Researcher: The target is the CRP-like cAMP-activated global transcriptional regulator from Actinomycetes.

Target sequence: MDEVLTRSELFHGLPTEVIEPVATRLETVSIPRGDVVFSEGELGDALYIVLSGTVELTRRSPGGGESLLAVLGPSDQFGELAVFDPCPRTETATAVTDIRLACVPHSVLRPWIEAHPELGERLLRVLARRLWRTKTSLPDLFFTDVPGRVARMLLHLADKFGSRVAEGVRIKHDLSLERLSRIVGASHETVQKALADFADRGWIRLEDTSMVILDEKQLRRRQR

Starting minibinder: GFYENLRRHSREMKEKHRELEEAARRYREGRDPERDGEELERAYEEFRDAIEEALDFLEEERRR

Backbone model:
């Protein structure tokens, strides 16, 4: 369908004379509700554009289960990591409803890109932006800044080992920089700087053998 | 050619992204936080460089 395709990230804003030769040669695939389009780890060599229906993208979580990455509808595309070169899929795509997809294999795209370099430019930009965004959607633990991870750690320790006091929550647990650094995944210096900053802000108070959380709300906000 | 350069940049960006994810995984495991943190920072910089090189290639092609 020309309108759905022309709204897609791949084709939007391109001249009709560029779109039509590609669009008229794309194959349509129908997938029943509940069926898998492709699975994480499977070798892929095509991208897809949703023509109708709804697709979910999921990924296996390290702790088990699956994380929902995206819900896609008409004009949305997925699987573009494999467009220039076959590679393992980084997510599972599943039909939530009956769906129709336009299938765009890299073997079909090559001659079109050679004839219309603007398609190749568009696709490389899409790939770059997708990979850049993917690095920011990795689990909080390794892309959240160090102060955010420290805040999360403090809230966790308060929940497990804290005692309610007049000013807030006191943590008497052993808080050596070696242990904190290992839990947070950052250098001793960087963790110490974060704790000092929180103390300067009045969110915590550092004491000789303990720590007091003074402002739990601010720490919860900071951990995000 | 042009297409082969598209493939090269795509492959490089994907490879550096994969290396970044692996470095992040090691960092999360927490076995050597200082060393793993340094490796994560280096992997991030290499990934950023691969992205920038791809975008620079596209800008150069637009001028010609």
């Amino acid at each position: 369908m020309d309108e759905v395709l022309t709204r897609s990230e791949l084709f939007h804003g391109l001249p009709t004379e560029v779109i039509e030769p590609v669009a008229t040669r794309l194959e349509t695939v129908s997938i029943p509700r509940g069926d898998v389009v492709f699975s994480e780890g499977e070798l892929g060599d095509a991208l897809y554009i949703v023509l109708s229906g709804t697709v979910e993208l999921t990924r296996r979580s390290p702790g088990g289960g699956e994380s929902l990455l995206a819900v896609l509808g008409p004009s949305d595309q997925f699987g573009e990591l494999a467009v220039f070169d076959p590679c393992p899929r980084t997510e599972t795509a599943t039909a939530v409803t009956d769906i129709r997809l336009a299938c765009v294999p890299h073997s079909v795209l090559r001659p079109w890109i050679e004839a219309h370099p603007e398609l190749g430019e568009r696709l490389l930009r899409v790939l770059a932006r997708r990979l850049w965004r993917t690095k920011t959607s990795l689990p909080d633990l390794f892309f959240t800044d160090v102060p955010g991870r420290v805040a999360r750690m403090l809230l966790h320790l308060a929940d497990k080992f804290g005692s309610r006091v007049a000013e807030g929550v006191r943590i008497k647990h052993d808080l050596s920089l070696e242990r904190l650094s290992r839990i947070v995944g950052a250098s001793h210096e960087t963790v110490q700087k974060a704790l000092a900053d929180f103390a300067d802000r009045g969110w915590i108070r550092l004491e000789d053998t303990s720590m007091v959380i003074l402002d739990e709300k601010q720490l919860r906000r900071r951990q995000r | 050619g042009f297409y082969e350069n598209l493939r090269r940049h795509s492959r490089e960006m994907k490879e550096k992204h994969r290396e970044l994810e692996e470095a992040a995984r090691r960092y999360r495991e927490g076995r050597d936080p200082e060393r793993d943190g340094e490796e994560l920072e280096r992997a991030y910089e290499e990934f950023r460089d691969a992205i920038e090189e791809a975008l620079d290639f596209l800008e150069e092609e637009r001028r010609r």

Modeller: The structures and binding effects are all computed, not measured, and may be mistaken.

Researcher: The first trial makes F2V, S10Y and Y27E in the binder's first helix, where the original residues touch target P117, F84 and F142, respectively. What happens?

Modeller: The variant is predicted to bind more weakly than the start. It has no reliable placement on the target, so its contacts cannot tell us why.

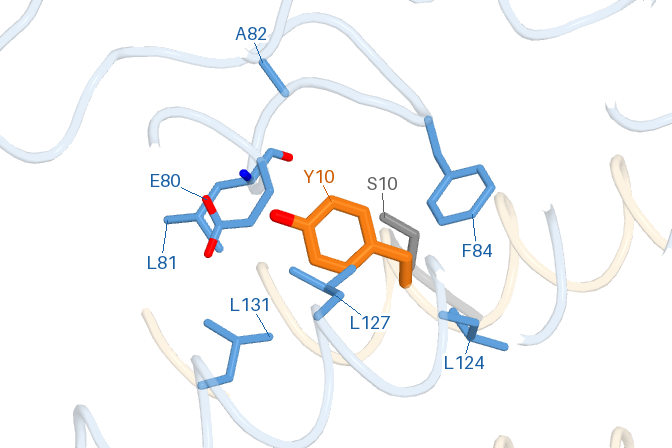
S10Y overlaid on the earlier pose near target L81, F84 and L127, with the old side chain gray, the new orange and target residues blue. Here and below, any dashes link polar atoms that lie close in one sampled model; the text follows the consensus of the predictions, so the two can differ.

Researcher: What about L6Q, E21S and P33D? Binder L6 lies against target F84, G120 and L124, and binder E21 against target L138. P33, in the binder's second helix, has no steady contact.

Modeller: These are expected to reduce affinity. The pose is again uncertain, though putting polar glutamine into a hydrophobic patch is a plausible cost.

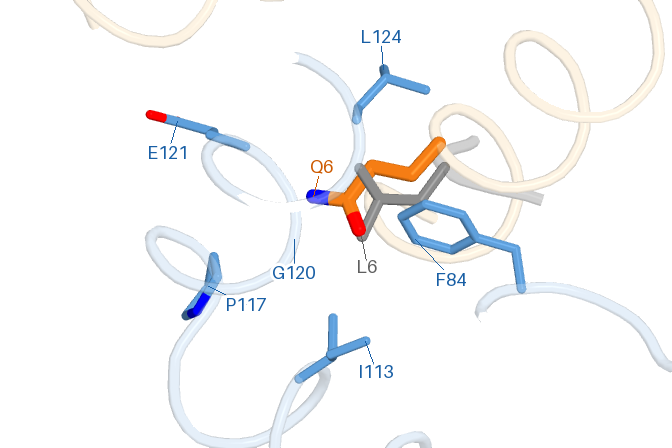
L6Q with target F84, G120 and L124.

Researcher: Next come F2Y and, in the second helix, Y44H and L55Y. Binder F2 meets target P117, Y44 meets target W132 and K135, and L55 grazes target R125 and A128.

Modeller: This design is predicted to bind more tightly and becomes the best design so far. Y2 adds hydrogen bonds to the target backbone at P117 and E121, H44 hydrogen-bonds to target K135, and Y55 rests on target A128. Binder Y3 also gains a hydrogen bond to target H106. The added polar contacts may help, but no substitution can take sole credit.

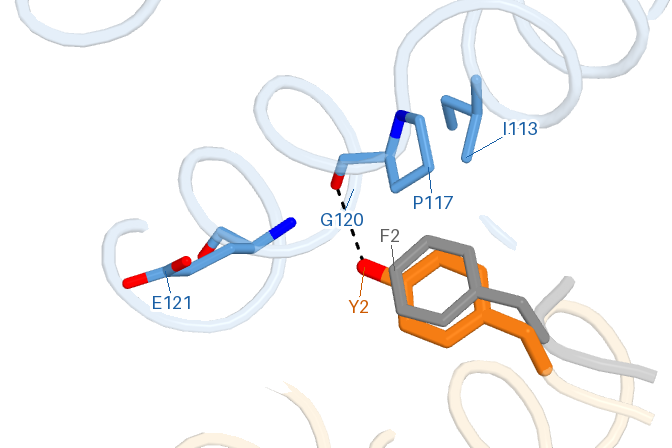
F2Y with target P117 and E121.

Researcher: And adding K14M and R25V in the first helix? K14 touches target L81 and hydrogen-bonds to its backbone, while R25 has no lasting partner.

Modeller: The pair is expected to enhance affinity, and both carry forward. M14 loses the hydrogen bond but reaches target L127 as well as L81, and V25 brushes target P62. Extra hydrophobic contact could contribute, although the two effects are not separated.

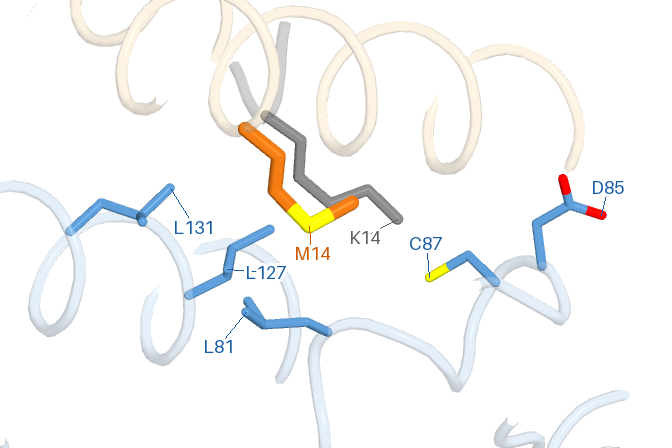
K14M with target L81 and L127.

Researcher: How do R7K and R28Q fare on that helix? R7 touches target F84 and forms a salt bridge with D85. R28 contacts target F142 and hydrogen-bonds to its backbone.

Modeller: Predicted binding is about the same, so neither is kept. K7 touches target F84 and D85 without the salt bridge, near the positive R110, and Q28 shifts to target L141. The new contacts may offset the lost ones.

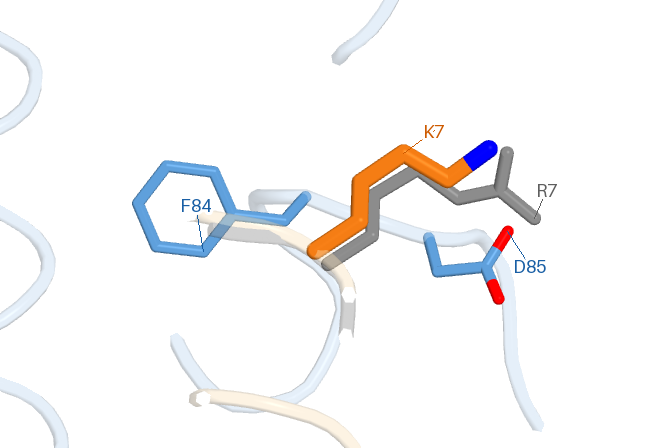
R7K with target F84 and D85.

Researcher: Take H17F, H44Q and L58F. H17, midway along the first helix, touches target L131 and T134. On the second, H44 hydrogen-bonds to target K135, and L58 lies against target E121, L124 and R125.

Modeller: A large reduction in affinity is expected. Both phenylalanines keep the old partners, and F17 adds target K135, but Q44 loses its hydrogen bond. So does binder Y2 with target E121, and binder H9 leaves target L124. The bulkier rings may shift the binder.

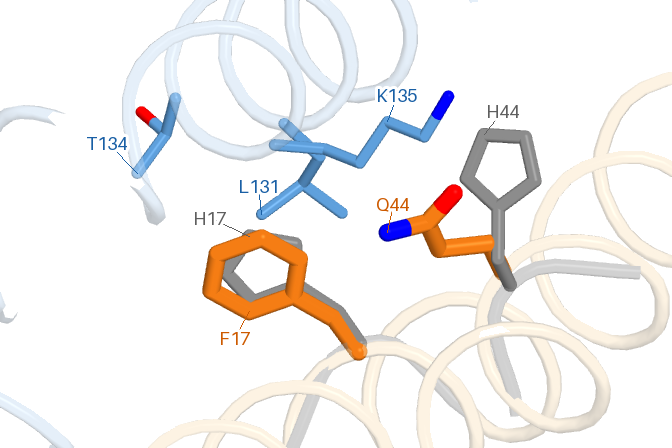
H17F and H44Q with target L131, T134 and K135, the old binder overlaid on the new pose.

Researcher: What of S10I with H17Y? S10 sits against target F84, and H17 against target L131 and T134.

Modeller: This variant is predicted to bind far more weakly. I10 adds target L124 and L127, and Y17 adds target K135 and L138, while binder H9 loses target L124. Touching more residues need not mean fitting better, and these sites may lack room for larger side chains.

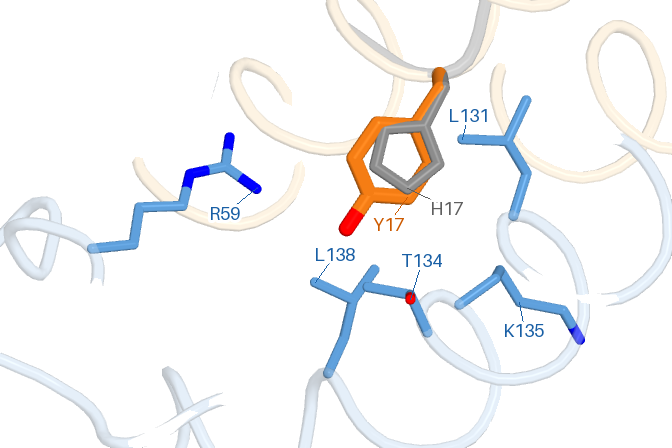
H17Y with target L131, T134, K135 and L138, the old binder overlaid on the new pose.

Researcher: Then L20W and R48S? L20, in the first helix, contacts target K135 and L138. R48, in the second, has no regular partner.

Modeller: Expected affinity hardly changes, and the pair is left behind. W20 also reaches target P139, S48 skims target W132, and binder H17 now hydrogen-bonds to target T134. Position 20 seems to accept bulk without an evident benefit.

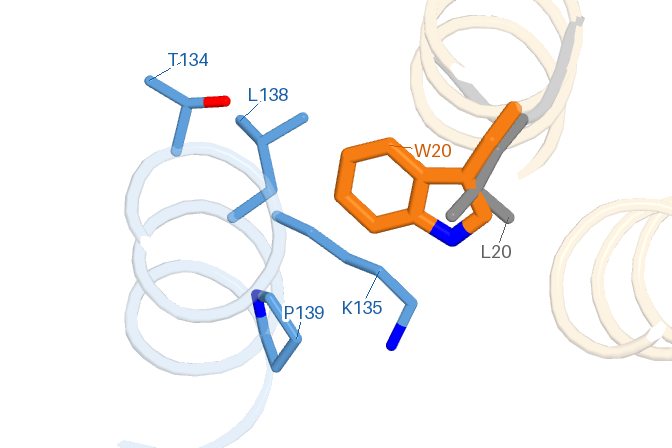
L20W with target K135, L138 and P139.

Researcher: V25L and I51L are both conservative. V25 only brushes target P62, and I51, in the second helix, sits on target A128.

Modeller: Together they are expected to reduce affinity. L25 contacts target P62 and F142, and L51 contacts target A128 and W132. Those gains do not explain the decline.

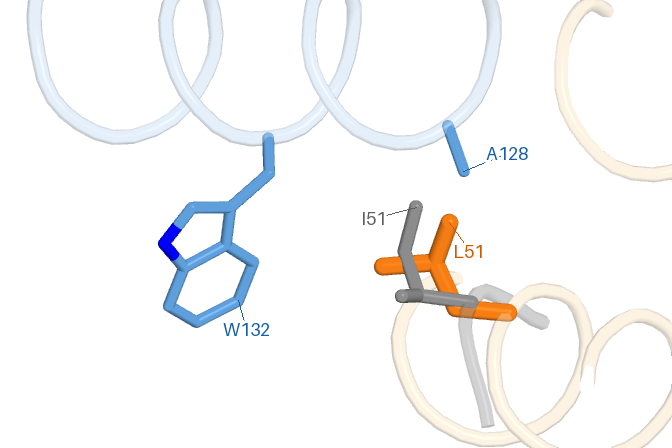
I51L with target A128 and W132.

Researcher: What about Y55M with L58Y? Y55 now lies against target R125 and A128, and L58 against target E121, L124 and R125.

Modeller: The design is predicted to bind much more weakly, and no dependable pose emerges. Tyrosine may be too large at 58, which would fit the earlier phenylalanine result, but losing the ring at 55 could also matter.

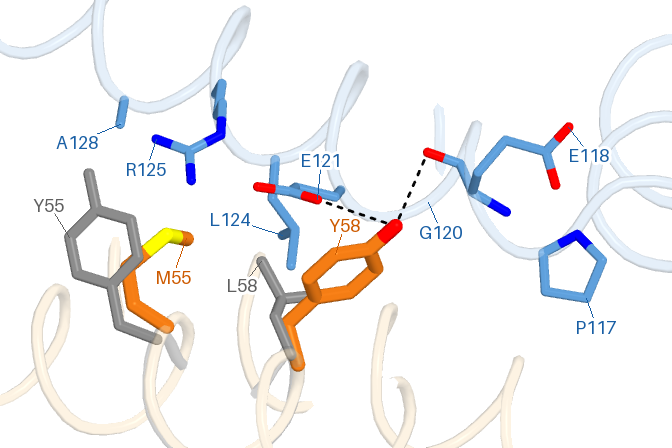
L58Y and Y55M with target E121, L124, R125 and A128.

Researcher: Suppose that same leucine changes through L58M, alongside F47I. F47, also in the second helix, touches target L131, W132 and K135.

Modeller: Predicted affinity falls. M58 keeps leucine's partners, but I47 retains only target K135. Binder I51 moves from target A128 to L131 and W132, and binder H44 loses its hydrogen bond. Isoleucine probably covers this patch less well than a broad aromatic ring.

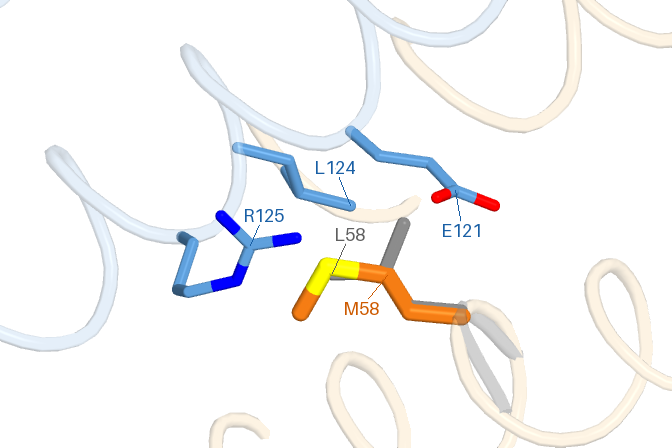
L58M with target E121, L124 and R125.

Researcher: And R7I with E21K? R7 touches target F84 and pairs with D85, while E21 at this stage forms a salt bridge with target R59.

Modeller: They are expected to reduce affinity sharply. Both salt bridges disappear, and K21 puts a positive charge beside target R59. Target F84 also loses binder Y3 and is scarcely reached by I7. Poorer charge matching and looser packing are both likely costs.

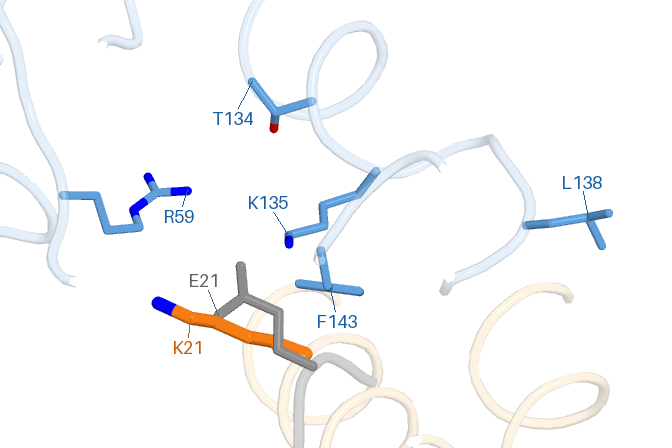
E21K with target R59, K135 and L138.

Researcher: Consider Y3P, R48K and A54G. Y3 contacts target F84, R110 and I113, with hydrogen bonds to H106 and the F84 backbone. In the second helix, R48 has no stable contact and A54 grazes target L124.

Modeller: Much weaker binding is predicted. P3 loses the tyrosine's contacts and only skims target E114, while contacts at 48 and 54 stay as they were. Binder Y2 also loses its bond to target E121. Removing the tyrosine probably matters, and proline and glycine can both destabilize helices.

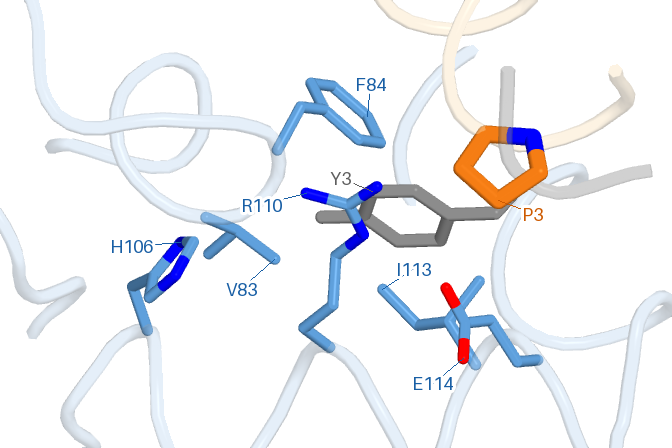
Y3P with target F84, H106, R110, I113 and E114.

Researcher: How about S10Y, R11K and R28Y, all in the first helix? S10 touches target F84, R11 pairs with target D85, and R28 hydrogen-bonds to the target backbone at F142.

Modeller: Expected affinity drops steeply. Y10 hydrogen-bonds to the target backbone at E80 and contacts L81, F84, L123, L124 and L127. K11 keeps the salt bridge, and Y28 trades target F142 for R149. Every enlargement at 10 has accompanied a decline, suggesting that a small residue suits it, though none is made alone.

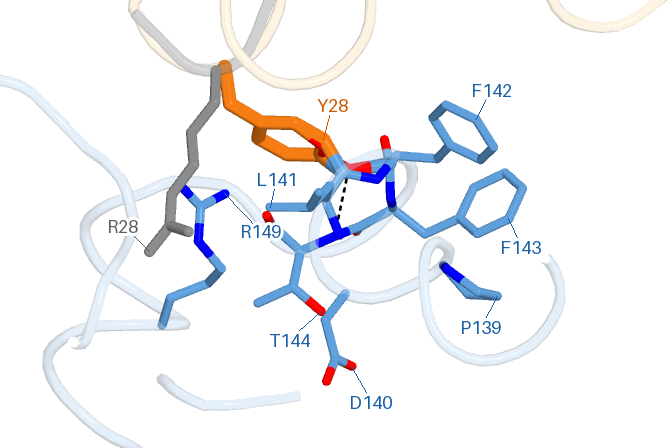
R28Y with target F142 and R149, the old binder overlaid on the new pose.

Researcher: What follows from H17Y, H44D and Y55W? H17 meets target L131 and T134, H44 hydrogen-bonds to target K135, and Y55 covers target R125 and A128.

Modeller: This combination is predicted to bind more weakly. Y17 gains contacts, including a hydrogen bond to target R59, D44 forms a salt bridge with target K135, and W55 keeps the same partners. Bulk at 17 may outweigh the gains, as may repulsion from binder R48, now near target K135.

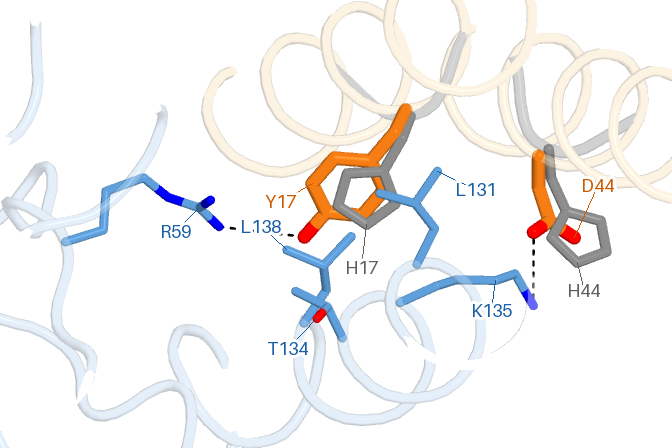
H17Y and H44D with target R59, L131 and K135.

Researcher: Next are M14K, L20H and R31H. M14 touches target L81 and L127, L20 touches target K135 and L138, and R31, in the binder's loop, has no steady partner.

Modeller: These are expected to enhance affinity, giving a new best design so far. K14 regains its bond to the target L81 backbone, H20 meets target K135 and T136, and H31 stays unengaged. Binder H17 now hydrogen-bonds to target T134 and the L131 backbone, although binder E21 loses target R59 and binder H44 loses its hydrogen bond. The rearranged polar contacts may be the benefit. Opposite changes at 14 have each accompanied a gain, so neither residue is clearly preferable.

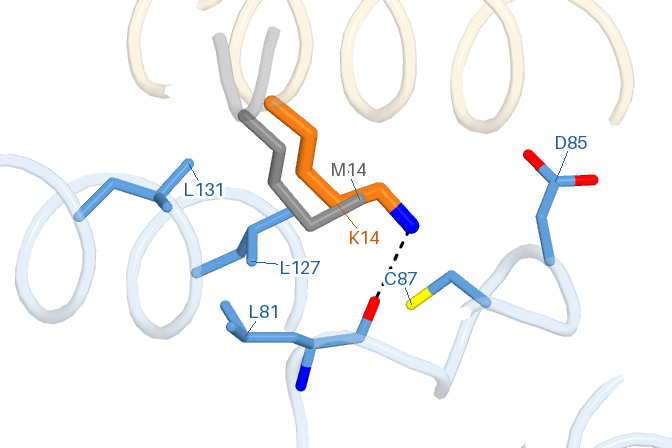
M14K with target L81 and L127.

Researcher: From there, what do H9G, E21L and R28N do in the first helix? H9 touches target L124, E21 now hydrogen-bonds to the side chain and backbone of target T136, and R28 grazes target T136 and L141.

Modeller: The variant is predicted to bind far more weakly. L21 touches target L138 but cannot replace those hydrogen bonds. G9 hardly reaches target L124, and N28 brushes target F142 and F143. Binder Y2, Y3 and H17 lose hydrogen bonds too, suggesting a disturbance along the helix, perhaps worsened by flexible glycine.

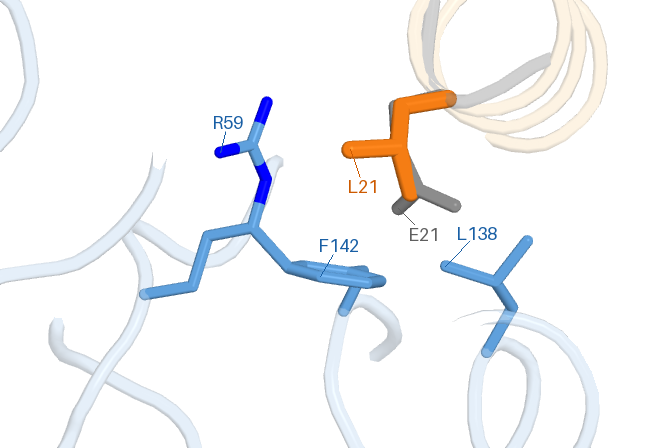
E21L with target R59, L138 and F142, the old binder overlaid on the new pose.

Researcher: And Y2L, R11H and K14W? Y2 hydrogen-bonds to the target backbone at P117 and E121, K14 does so at L81, and R11 pairs with target D85.

Modeller: Reduced affinity is expected. Those backbone bonds and the salt bridge all go, although L2 still touches target P117. W14 contacts target L81 and hydrogen-bonds to T90, which apparently does not compensate.

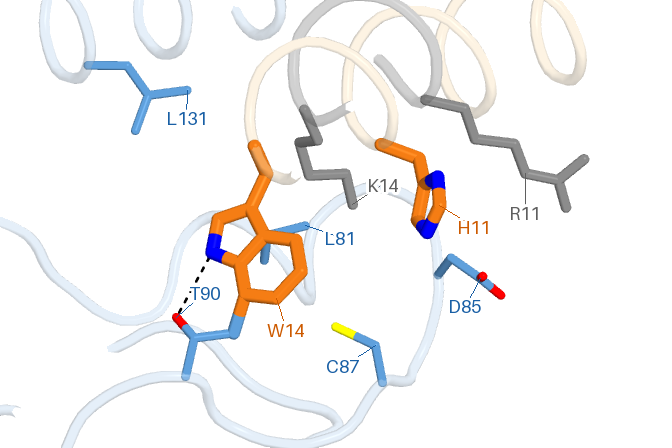
K14W and R11H with target L81, D85 and T90.

Researcher: Which design is best overall?

Modeller: The one carrying F2Y, L20H, R25V, R31H, Y44H and L55Y. It is predicted to bind far more tightly than the start, with a confidently modelled interface.

Its sequence: GYYENLRRHSREMKEKHREHEEAAVRYREGHDPERDGEELERAHEEFRDAIEEAYDFLEEERRR

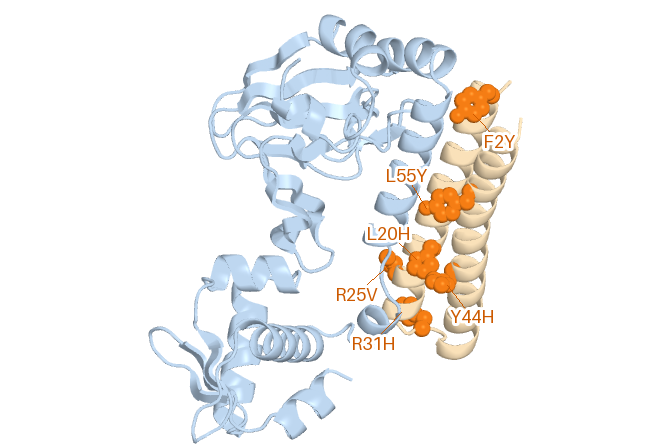
The whole final complex, with the target pale blue, the binder pale orange and side chains that differ from the start as orange spheres.

Researcher: What does this target want from a binder?

Modeller: Substitutions come in groups here, so individual preferences are inferences. The predictions favor hydrophobic cover over target F84, L124, A128, L131 and W132, supplied by binder L6, M13, I51 and L58 and the aromatic F47 and Y55. They also favor tyrosines at binder positions 2 and 3, which combine ring contacts with hydrogen bonds near target P117 and H106.

Around that cover, they favor matched polar groups: positive side chains at binder 7 and 11 facing target D85, histidine at 17 bonding to target L131 and T134, and glutamate at 21 bonding to target T136. Binder positions 14 and 20 appear more tolerant.

The predictions argue against larger residues at binder 10, phenylalanine or tyrosine at 17 or 58, a smaller side chain at 47, loss of the acid at 21, and proline or glycine within the contacting helices. They favor preserving fit and polar partners over simply touching more of the target.